# Reading a nanobody interface on a resolvase-like protein

An aspartate on a helix of the target, a resolvase-like protein from Amycolatopsis, meets the starting nanobody in several ways at once: it accepts a hydrogen bond from a tyrosine, pairs with an arginine and lies against a phenylalanine. All structures and binding effects described here are computed, not measured.

Target sequence: MADNSYPDLCDLRDRLATLPLPKLAASKPPAVYGYVRTAVFDMAYADGCTDLLRDWSQREGWRLGGVFRDLGVLGSVLERPGFTGLLDVLRLPDSTAALVLTNRHLSDSNSVAAHLTQTIRRTGATLRVLADVIEANGVCEP

Starting nanobody: QVQLQESGGGLVQAGGSLRLSCAASGSISSDDVMGWYRQAPGKQREFVAISHGDSTVEAGSVKGRFTISRDNAKNTVYLQMNSLEPEDTAVYYCNVIVGYNRYWGQGTQVTVSA

Backbone model:
């Protein structure tokens, strides 16, 4: 196993630090839930993903209620125990969003990612993708 | 392949406490999803609490009163229910997700009297 060599996490973490800070924290922060999927069992990578989701939530003033994980699950697979647990909590009245770092956590396949996104939206929650937020701000000078 | 046995239900006065247990037979890992749901007469089954990895989530209606925990050595999940109210009266079901399969227990009755 490569020793703490996760360039994509390092890049996302560096870019997270460049995002605009929110002006004021809400007095009742909305509940959000993270999701992590890896094709291979890699606890260190999953822990790094979890830490970054926590940092993102903290910067935004969201309450991160938990992070659901499917380790060693291929992107082509639709039945995912962690994702199923995520859907259960997204149906809670105080939940507002699912968070992923990149769309690859849903799937490398556009059709599977779209399906899982729709499934999340059917709970009433939104999906927020850190890489997309970073790209949107990168188009406009920092 | 997974069998679930709930216990700990019963009658309790409002303001009281109960601790539900659910023992799972078969191969359960610490990363498998274990949780509790409940169903009151004439209502749909509703989420109570879930445990997955290091995360625990309790429904807003029970947060602060109910706490989920698990003992991985015994393949057992617990629901500590404090400050019980008559509206908590329901059949409580253990639920486990292992691989691609969701398993349900037979349920245990909790009745909270005024």
């Amino acid at each position: 196993m490569a020793d703490n060599s996760y360039p994509d996490l390092c890049d996302l973490r560096d870019r997270l630090a460049t995002l605009p800070l929110p002006k004021l924290a809400a007095s009742k922060p909305p509940a959000v839930y993270g999701y992590v999927r890896t094709a291979v069992f890699d606890m260190a990578y999953a822990d790094g993903c979890t830490d970054l989701l926590r940092d993102w939530s903290q910067r935004e003033g969201w309450r991160l209620g938990g992070v659901f994980r499917d380790l060693g699950v291929l992107g082509s697979v639709l039945e995912r125990p962690g994702f199923t647990g995520l859907l259960d909590v997204l149906r809670l009245p105080d939940s507002t969003a699912a968070l992923v770092l990149t769309n690859r956590h849903l799937s490398d396949s556009n059709s599977v990612a779209a399906h899982l996104t729709q499934t999340i939206r059917r709970t009433g929650a939104t999906l927020r993708v850190l890489a997309d937020v970073i790209e949107a701000n990168g188009v406009c000078e920092p | 392949q997974v069998q679930l046995q709930e216990s700990g239900g019963g009658l309790v006065q409002a303001g009281g406490s109960l601790r539900l247990s659910c023992a799972a037979s078969g191969s359960i890992s610490s990363d498998d999803v274990m949780g509790w749901y409940r169903q009151a007469p004439g209502k749909q089954r509703e989420f109570v609490a879930i445990s997955h990895g290091d995360s625990t989530v309790e429904a807003g209606s029970v947060k602060g009163r109910f706490t989920i925990s698990r003992d991985n050595a015994k393949n057992t999940v617990y629901l500590q229910m404090n400050s019980l109210e008559p509206e908590d009266t329901a059949v409580y079901y253990c639920n486990v997700i292992v691989g691609y399969n969701r398993y349900w227990g037979q349920g245990t009755q909790v009745t909270v009297s005024a």

Residues are numbered sequentially along each chain, not by an antibody scheme. The aspartate is target Asp88, and its binder partners are Tyr37, Arg102 and Phe47. Its helix also carries Pro81, Thr84, Gly85 and Val89, while a neighboring target strand presents Val67, Phe68 and Arg69. Each trial makes substitutions in the parent sequence, the best design so far, and is judged against it.

## The helix and the strand beside it

Trial 1 makes Val57Met in CDR2, where the valine rests against target Tyr33 and Val89. This is expected to hurt binding greatly. The variant cannot be placed reliably on the target, so its contacts are unknown. A long, flexible methionine may fit poorly where a compact, branched side chain sat.

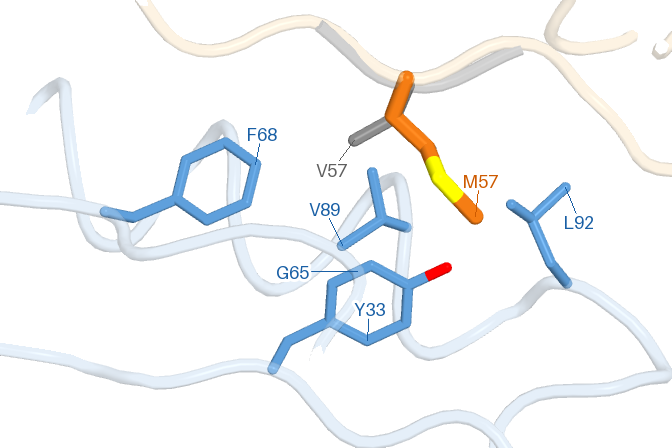
Val57Met laid onto the parent's pose, with the old side chain gray, the new one orange and target residues, including Tyr33, Phe68 and Val89, blue. These views use one predicted model apiece and draw its polar contacts as dashes; a bond that most other predictions lack is treated as absent in the text.

Trial 2 combines Val33Thr/Ile97Val. Binder Val33, in CDR1, only grazes target Pro81, while Ile97, in CDR3, lies against Pro81 and Thr84. The pair is expected to help, and it enters the parent sequence. Thr33 now forms a hydrogen bond to the backbone of target Pro81, and the smaller Val97 keeps the isoleucine's contacts. Threonine adds a hydroxyl to nearly the shape of valine, a plausible source of the gain, although neither substitution is tested alone.

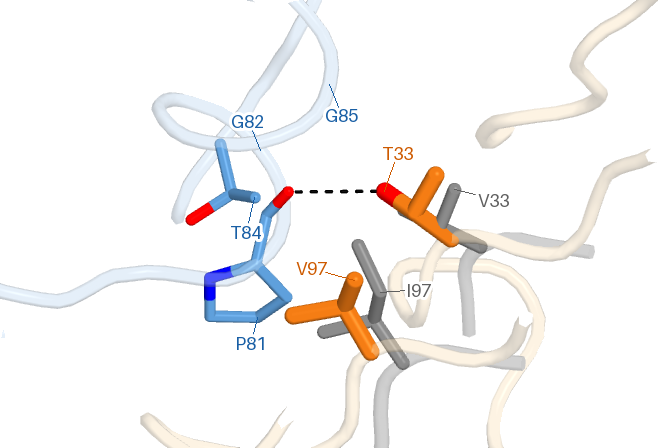
Val33Thr/Ile97Val beside target Pro81, Gly82, Thr84 and Gly85.

In trial 3, His52Tyr/Tyr100Lys alters both CDR2 and CDR3. His52 lies on target Phe68 and hydrogen-bonds to the backbone of Arg69, and Tyr100 leans on target Glu79. Together the substitutions are expected to hurt severely, and no dependable pose emerges. Tyrosine may be too long to reproduce the histidine's bond to the strand, but the lysine could also be responsible.

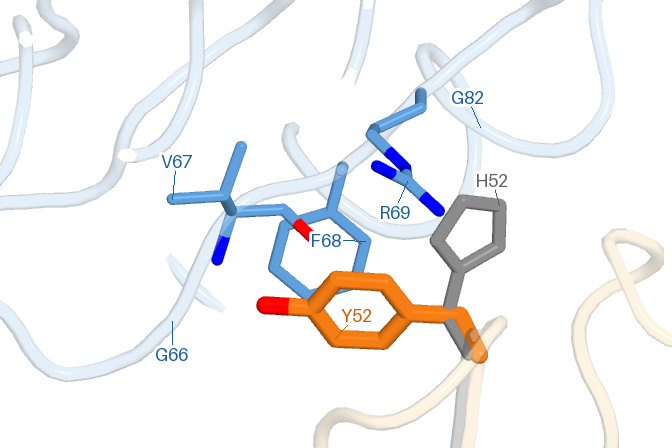
His52Tyr laid onto the parent's pose, near target Val67, Phe68 and Arg69.

Trial 4 tries Thr56Asn, at a CDR2 position in faint contact with target Gly65. Predicted binding is essentially unchanged, and the parent keeps threonine. Asparagine makes the same glancing contact, which suggests that neither polar side chain does much at the interface.

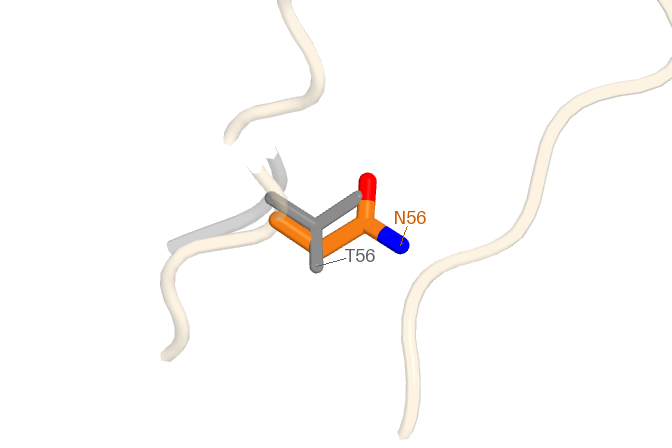
Thr56Asn, with no target residue close enough to be drawn.

Trial 5, Thr33Ala/Val97Ile, replaces the threonine bonded to the backbone of target Pro81 and the valine resting on Pro81 and Thr84. It is expected to hurt badly, and the variant has no trustworthy placement. Because Ile97 restores the original residue, this sequence differs from the starting design only by alanine in place of binder Val33. That points to the alanine, which offers neither threonine's hydroxyl nor valine's bulk.

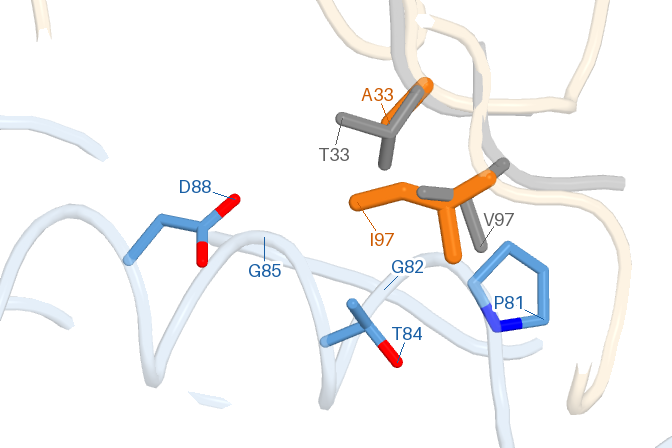
Thr33Ala/Val97Ile laid onto the parent's pose, near target Pro81, Thr84, Gly85 and Asp88.

With Thr33Ala/Val57Ala, trial 6 shortens both the side chain bonded to target Pro81 and the one lying against target Tyr33 and Val89. This too is expected to hurt greatly. No reliable complex is predicted. Alanine at binder position 57 could leave a hydrophobic gap, but Thr33Ala may be enough to account for the result.

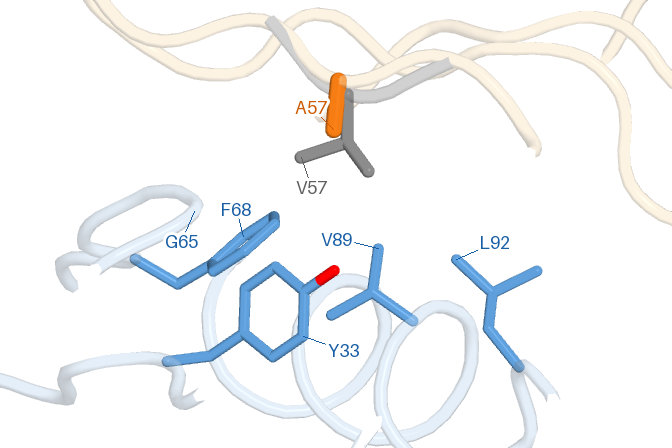
Val57Ala laid onto the parent's pose, facing target Tyr33, Phe68 and Val89.

## CDR3 and the loop before the helix

Trial 7 introduces Asp32Asn/Tyr100Val. Binder Asp32 skims target Pro81, and Tyr100 sits against target Glu79. The pair is expected neither to help nor to hurt, and is not carried forward. Asn32 and Val100 keep those contacts, while binder Thr33 gains packing against target Gly85, and binder Ile50 against target Val89. Added contacts evidently need not improve a design, and in this pairing position 100 can do without an aromatic ring.

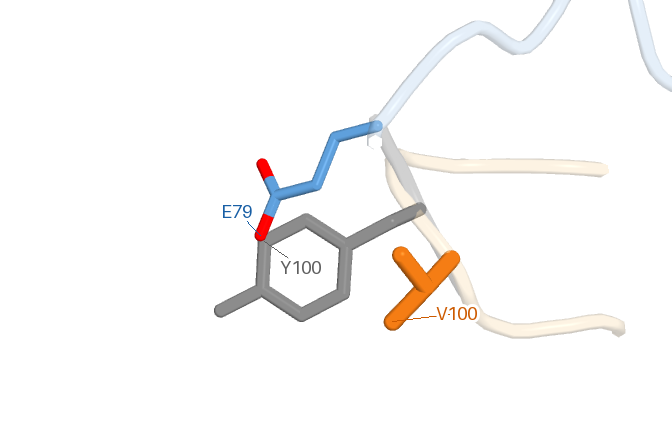
Tyr100Val next to target Glu79.

Trial 8 makes Tyr100Phe alone, removing just the hydroxyl from the ring that meets target Glu79. The substitution is expected to hurt severely, and it leaves the pose uncertain. The contacts do not explain this. A simple need for the hydroxyl is unlikely, since the valine of trial 7 lacks one too.

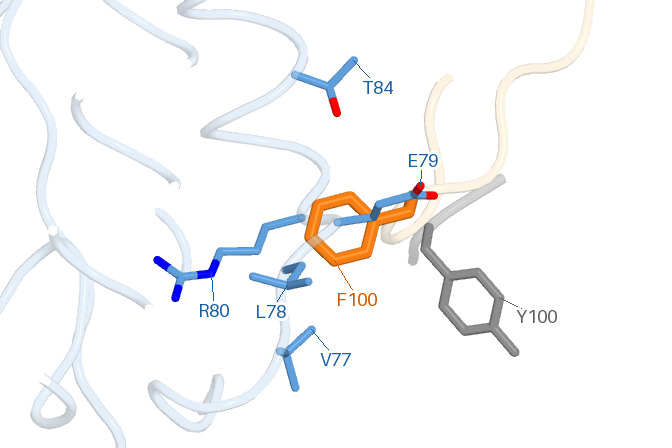
Tyr100Phe laid onto the parent's pose, near target Val77, Glu79 and Arg80.

Gly99Leu/Tyr100Leu, in trial 9, changes adjacent CDR3 residues. Gly99 lightly brushes target Glu79, Arg80 and Pro81, beside the contact of Tyr100 with Glu79. These leucines are expected to hurt a great deal. Leu99 retains only a faint touch on Pro81, and Leu100 finds no consistent partner. Glycine permits close approach and unusual backbone angles, which this loop may need, though the substitutions cannot be separated here.

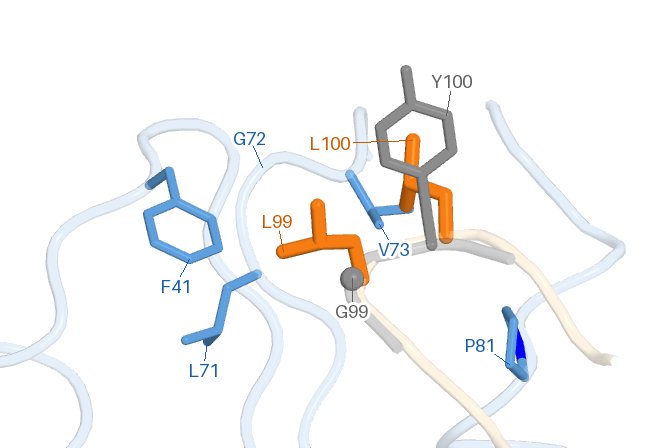
Gly99Leu/Tyr100Leu with the parent laid onto the new pose, near target Phe41, Leu71 and Pro81.

## Along the helix and at its ends

Trial 10 makes Thr33Tyr, putting a large ring where the binder hydrogen-bonds to the backbone of target Pro81. It is expected to hurt greatly. The new tyrosine lies on target Gly85 and bonds to Asp88, but packing is lost elsewhere: binder Phe47 parts from target Asp88, Ile50 from Gly85, and Val97 from Thr84. The ring probably props the nanobody away from the helix, at a cost that its own hydrogen bond cannot repay.

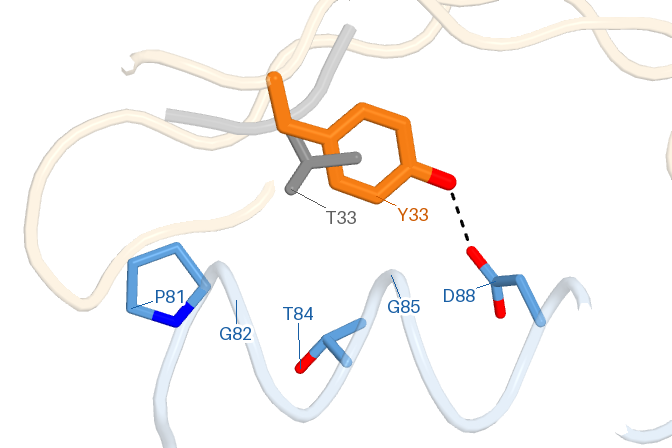
Thr33Tyr beside target Pro81, Thr84, Gly85 and Asp88.

In trial 11, Ala59Ile enlarges a CDR2 residue that just reaches target Leu92, beyond the helix. The change is expected to hurt. Ile59 does settle against Leu92, an apparently suitable hydrophobic pairing, so the contacts leave the loss unexplained.

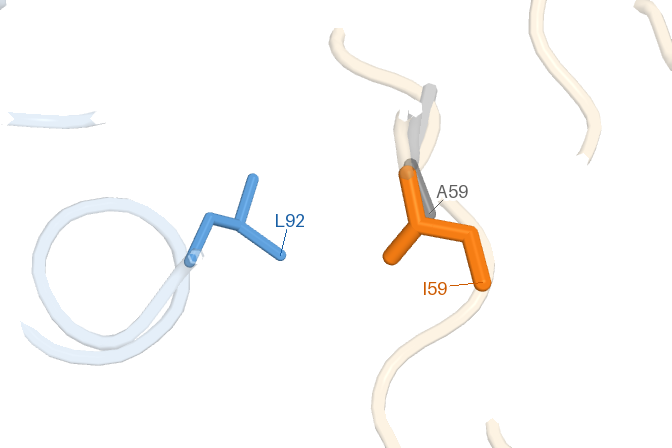
Ala59Ile next to target Leu92.

Trial 12 tests Gly99Val/Tyr100Phe, replacing the glycine that skirts target Glu79, Arg80 and Pro81 and the tyrosine resting on Glu79. The combination is expected to hurt badly. The nanobody adopts a different pose, with Phe100 against target Arg69 and Val99 only grazing it. Branched valine may distort the loop, but Tyr100Phe is already damaging alone, so the valine's share is unclear.

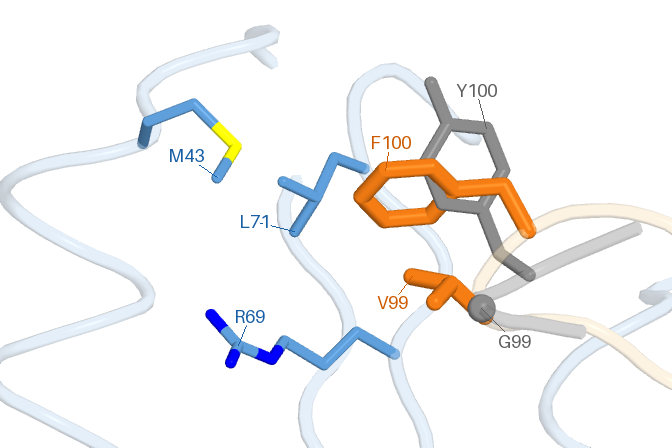
Gly99Val/Tyr100Phe with the parent laid onto the new pose, near target Met43, Arg69 and Leu71.

## CDR2 over the strands

Trial 13 applies Val57Pro to the valine seated on target Tyr33 and Val89. Proline is expected to hurt greatly here. It keeps both contacts and adds target Phe68, yet binder Thr33 loses its hydrogen bond to target Pro81. Proline restricts the backbone and lacks an amide hydrogen, so it may reshape CDR2 enough to shift how the nanobody sits.

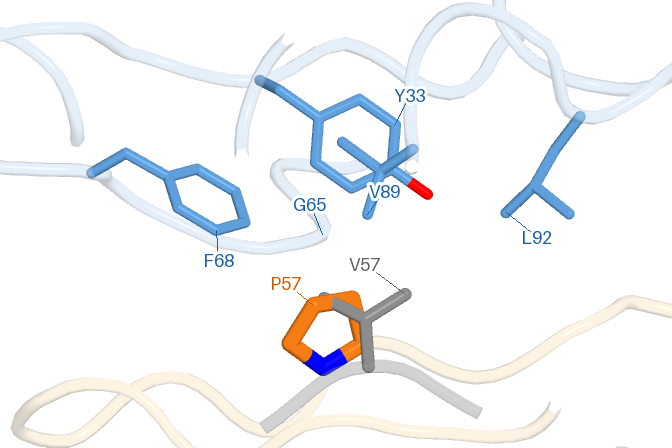
Val57Pro among target Tyr33, Phe68, Val89 and Leu92.

Trial 14 pairs Ser55Asn/Gly99Ala. Binder Ser55 lies against target Gly66 and hydrogen-bonds to the backbone of Val67, while Gly99 lightly meets target Glu79, Arg80 and Pro81. This pair is expected to hurt. Both new residues preserve the old contacts, which therefore offer no explanation. A preference for glycine at position 99 would agree with trials 9 and 12, but Asn55 may contribute.

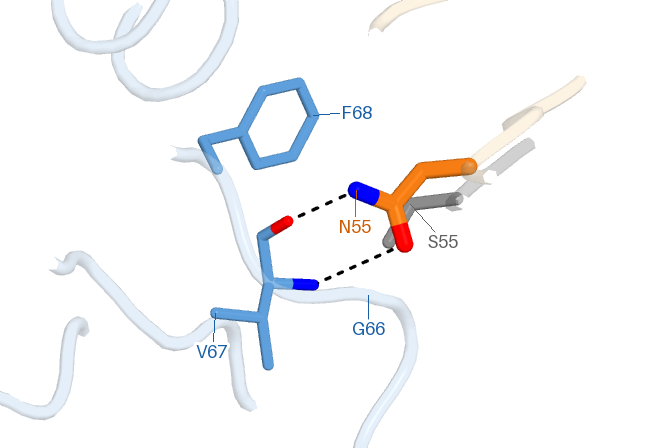
Ser55Asn alongside target Gly66, Val67 and Phe68.

## CDR1 near target Phe41 and Leu71

Asp31Ser/Thr33Asp, in trial 15, moves a negative charge along CDR1. Asp31 forms a salt bridge with target Arg69 in the starting design, but in the parent it only brushes Phe41, Arg69, Leu71 and Pro81. Thr33 bonds to the backbone of target Pro81. The substitutions are expected to hurt severely, and the bound position is unresolved. A charged aspartate cannot donate a hydrogen bond as threonine does, and it may be costly to bury against the helix.

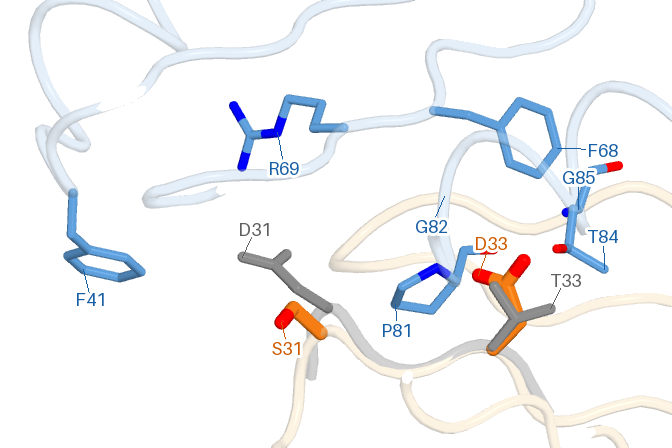
Asp31Ser/Thr33Asp laid onto the parent's pose, near target Phe41, Arg69, Pro81 and Gly85.

Trial 16 takes Asp31Ser by itself, at the same loose contact with target Phe41, Arg69, Leu71 and Pro81. Alone it is expected to help, and it joins the parent sequence. Ser31 keeps only a slight touch on Pro81, so the benefit may come from removing a poorly paired charge near hydrophobic residues. The result also implicates Thr33Asp in the loss in trial 15, showing how one substitution can mask another.

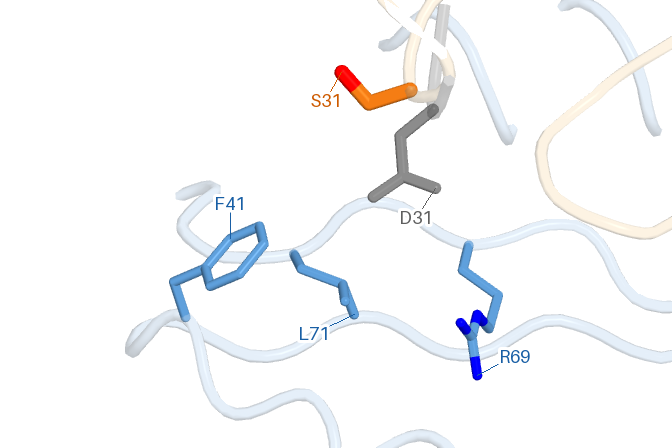
Asp31Ser near target Phe41, Arg69 and Leu71.

Trial 17 makes Ser31Leu/Tyr100Arg. In the current parent, Ser31 grazes target Pro81, and Tyr100 lies against target Val77 and Glu79. The pair is expected to help, and both substitutions are carried forward. Leu31 nestles against target Phe41 and Leu71, whereas Arg100 makes only marginal contact with Glu79. Covering that hydrophobic patch is a likely source of the gain. Arginine may also be attracted to the glutamate, although no salt bridge appears, and neither effect is isolated.

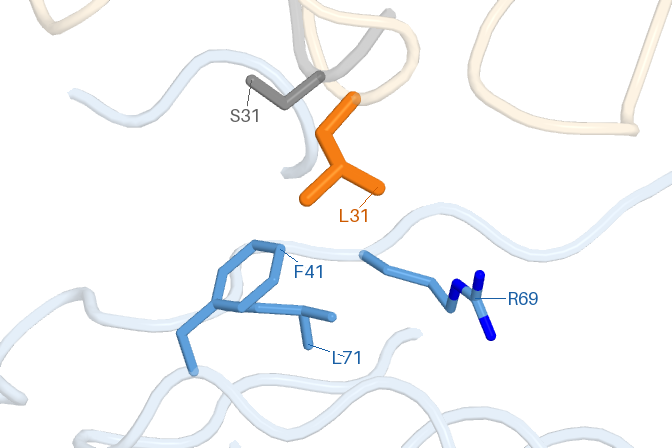
Ser31Leu near target Phe41, Arg69 and Leu71.

## The patch at target Tyr33 and Val89

Trial 18, Val57Ile, adds a carbon to the side chain resting on target Tyr33 and Val89. It is expected to make little difference, so the parent keeps valine. Ile57 holds those contacts and reaches target Phe68, and binder Arg100 gains packing against target Val77. Unlike methionine, alanine and proline, isoleucine shares valine's branching next to the backbone, which may be why it is tolerated.

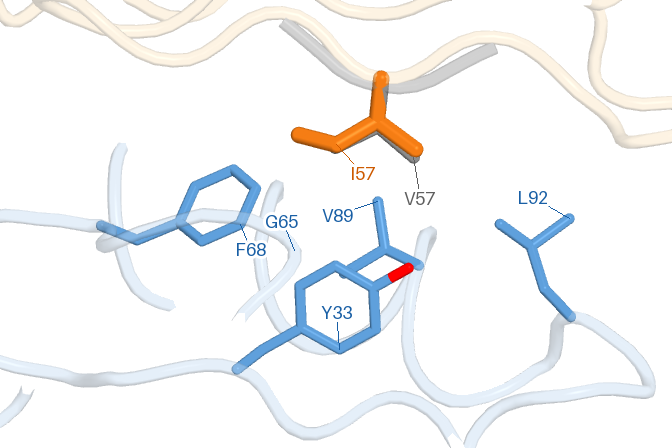
Val57Ile among target Tyr33, Phe68, Val89 and Leu92.

## The whole interface

The best design overall comes from trial 17 and carries Asp31Leu/Val33Thr/Ile97Val/Tyr100Arg relative to the start. It is predicted to bind far better than the starting nanobody, and its interface is modelled with confidence.

Final nanobody: QVQLQESGGGLVQAGGSLRLSCAASGSISSLDTMGWYRQAPGKQREFVAISHGDSTVEAGSVKGRFTISRDNAKNTVYLQMNSLEPEDTAVYYCNVVVGRNRYWGQGTQVTVSA

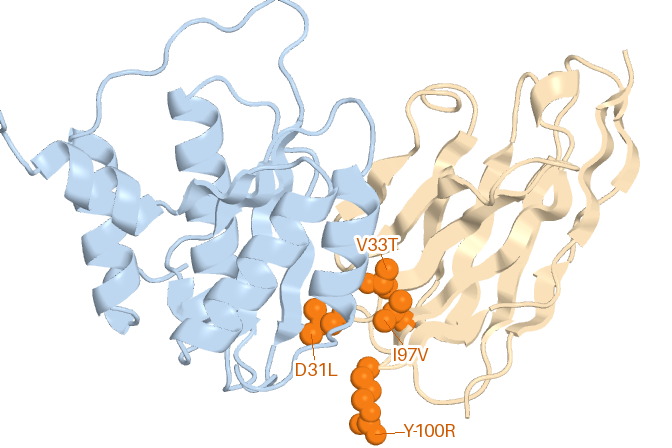
The final complex, with the target pale blue, the binder pale orange and the side chains that differ from the start as orange spheres.

The predictions favor a binder that spans the target's helix and the adjoining strands. At target Asp88, the best design retains the hydrogen bond from Tyr37 and the salt bridge from Arg102. Binder Phe47 covers target Asp88, Val89 and Leu92, and Ile50 covers Phe68 and Gly85, though no trial varies these binder residues. Binder His52 and Ser55 hold the strand's backbone with compact polar side chains, and Val97 supplies a small hydrophobic group against target Pro81 and Thr84.

The clearest predicted preferences are for threonine at binder position 33, small and able to bond to the backbone of target Pro81, and for valine or isoleucine at position 57, against target Tyr33 and Val89. Position 31 fares better uncharged, with leucine able to reach target Phe41 and Leu71. Position 100 follows no simple rule: tyrosine serves, as do valine and arginine in their pairings, while phenylalanine fares much worse.

The predictions disfavor alanine, aspartate or tyrosine at binder position 33, methionine or proline at 57, and isoleucine at 59. They also lean toward keeping Gly99, although it is only ever replaced alongside another residue. Across this site, they favor side chains that fit the available space and preserve the hydrogen bonds to the target's backbone over those that merely add a contact.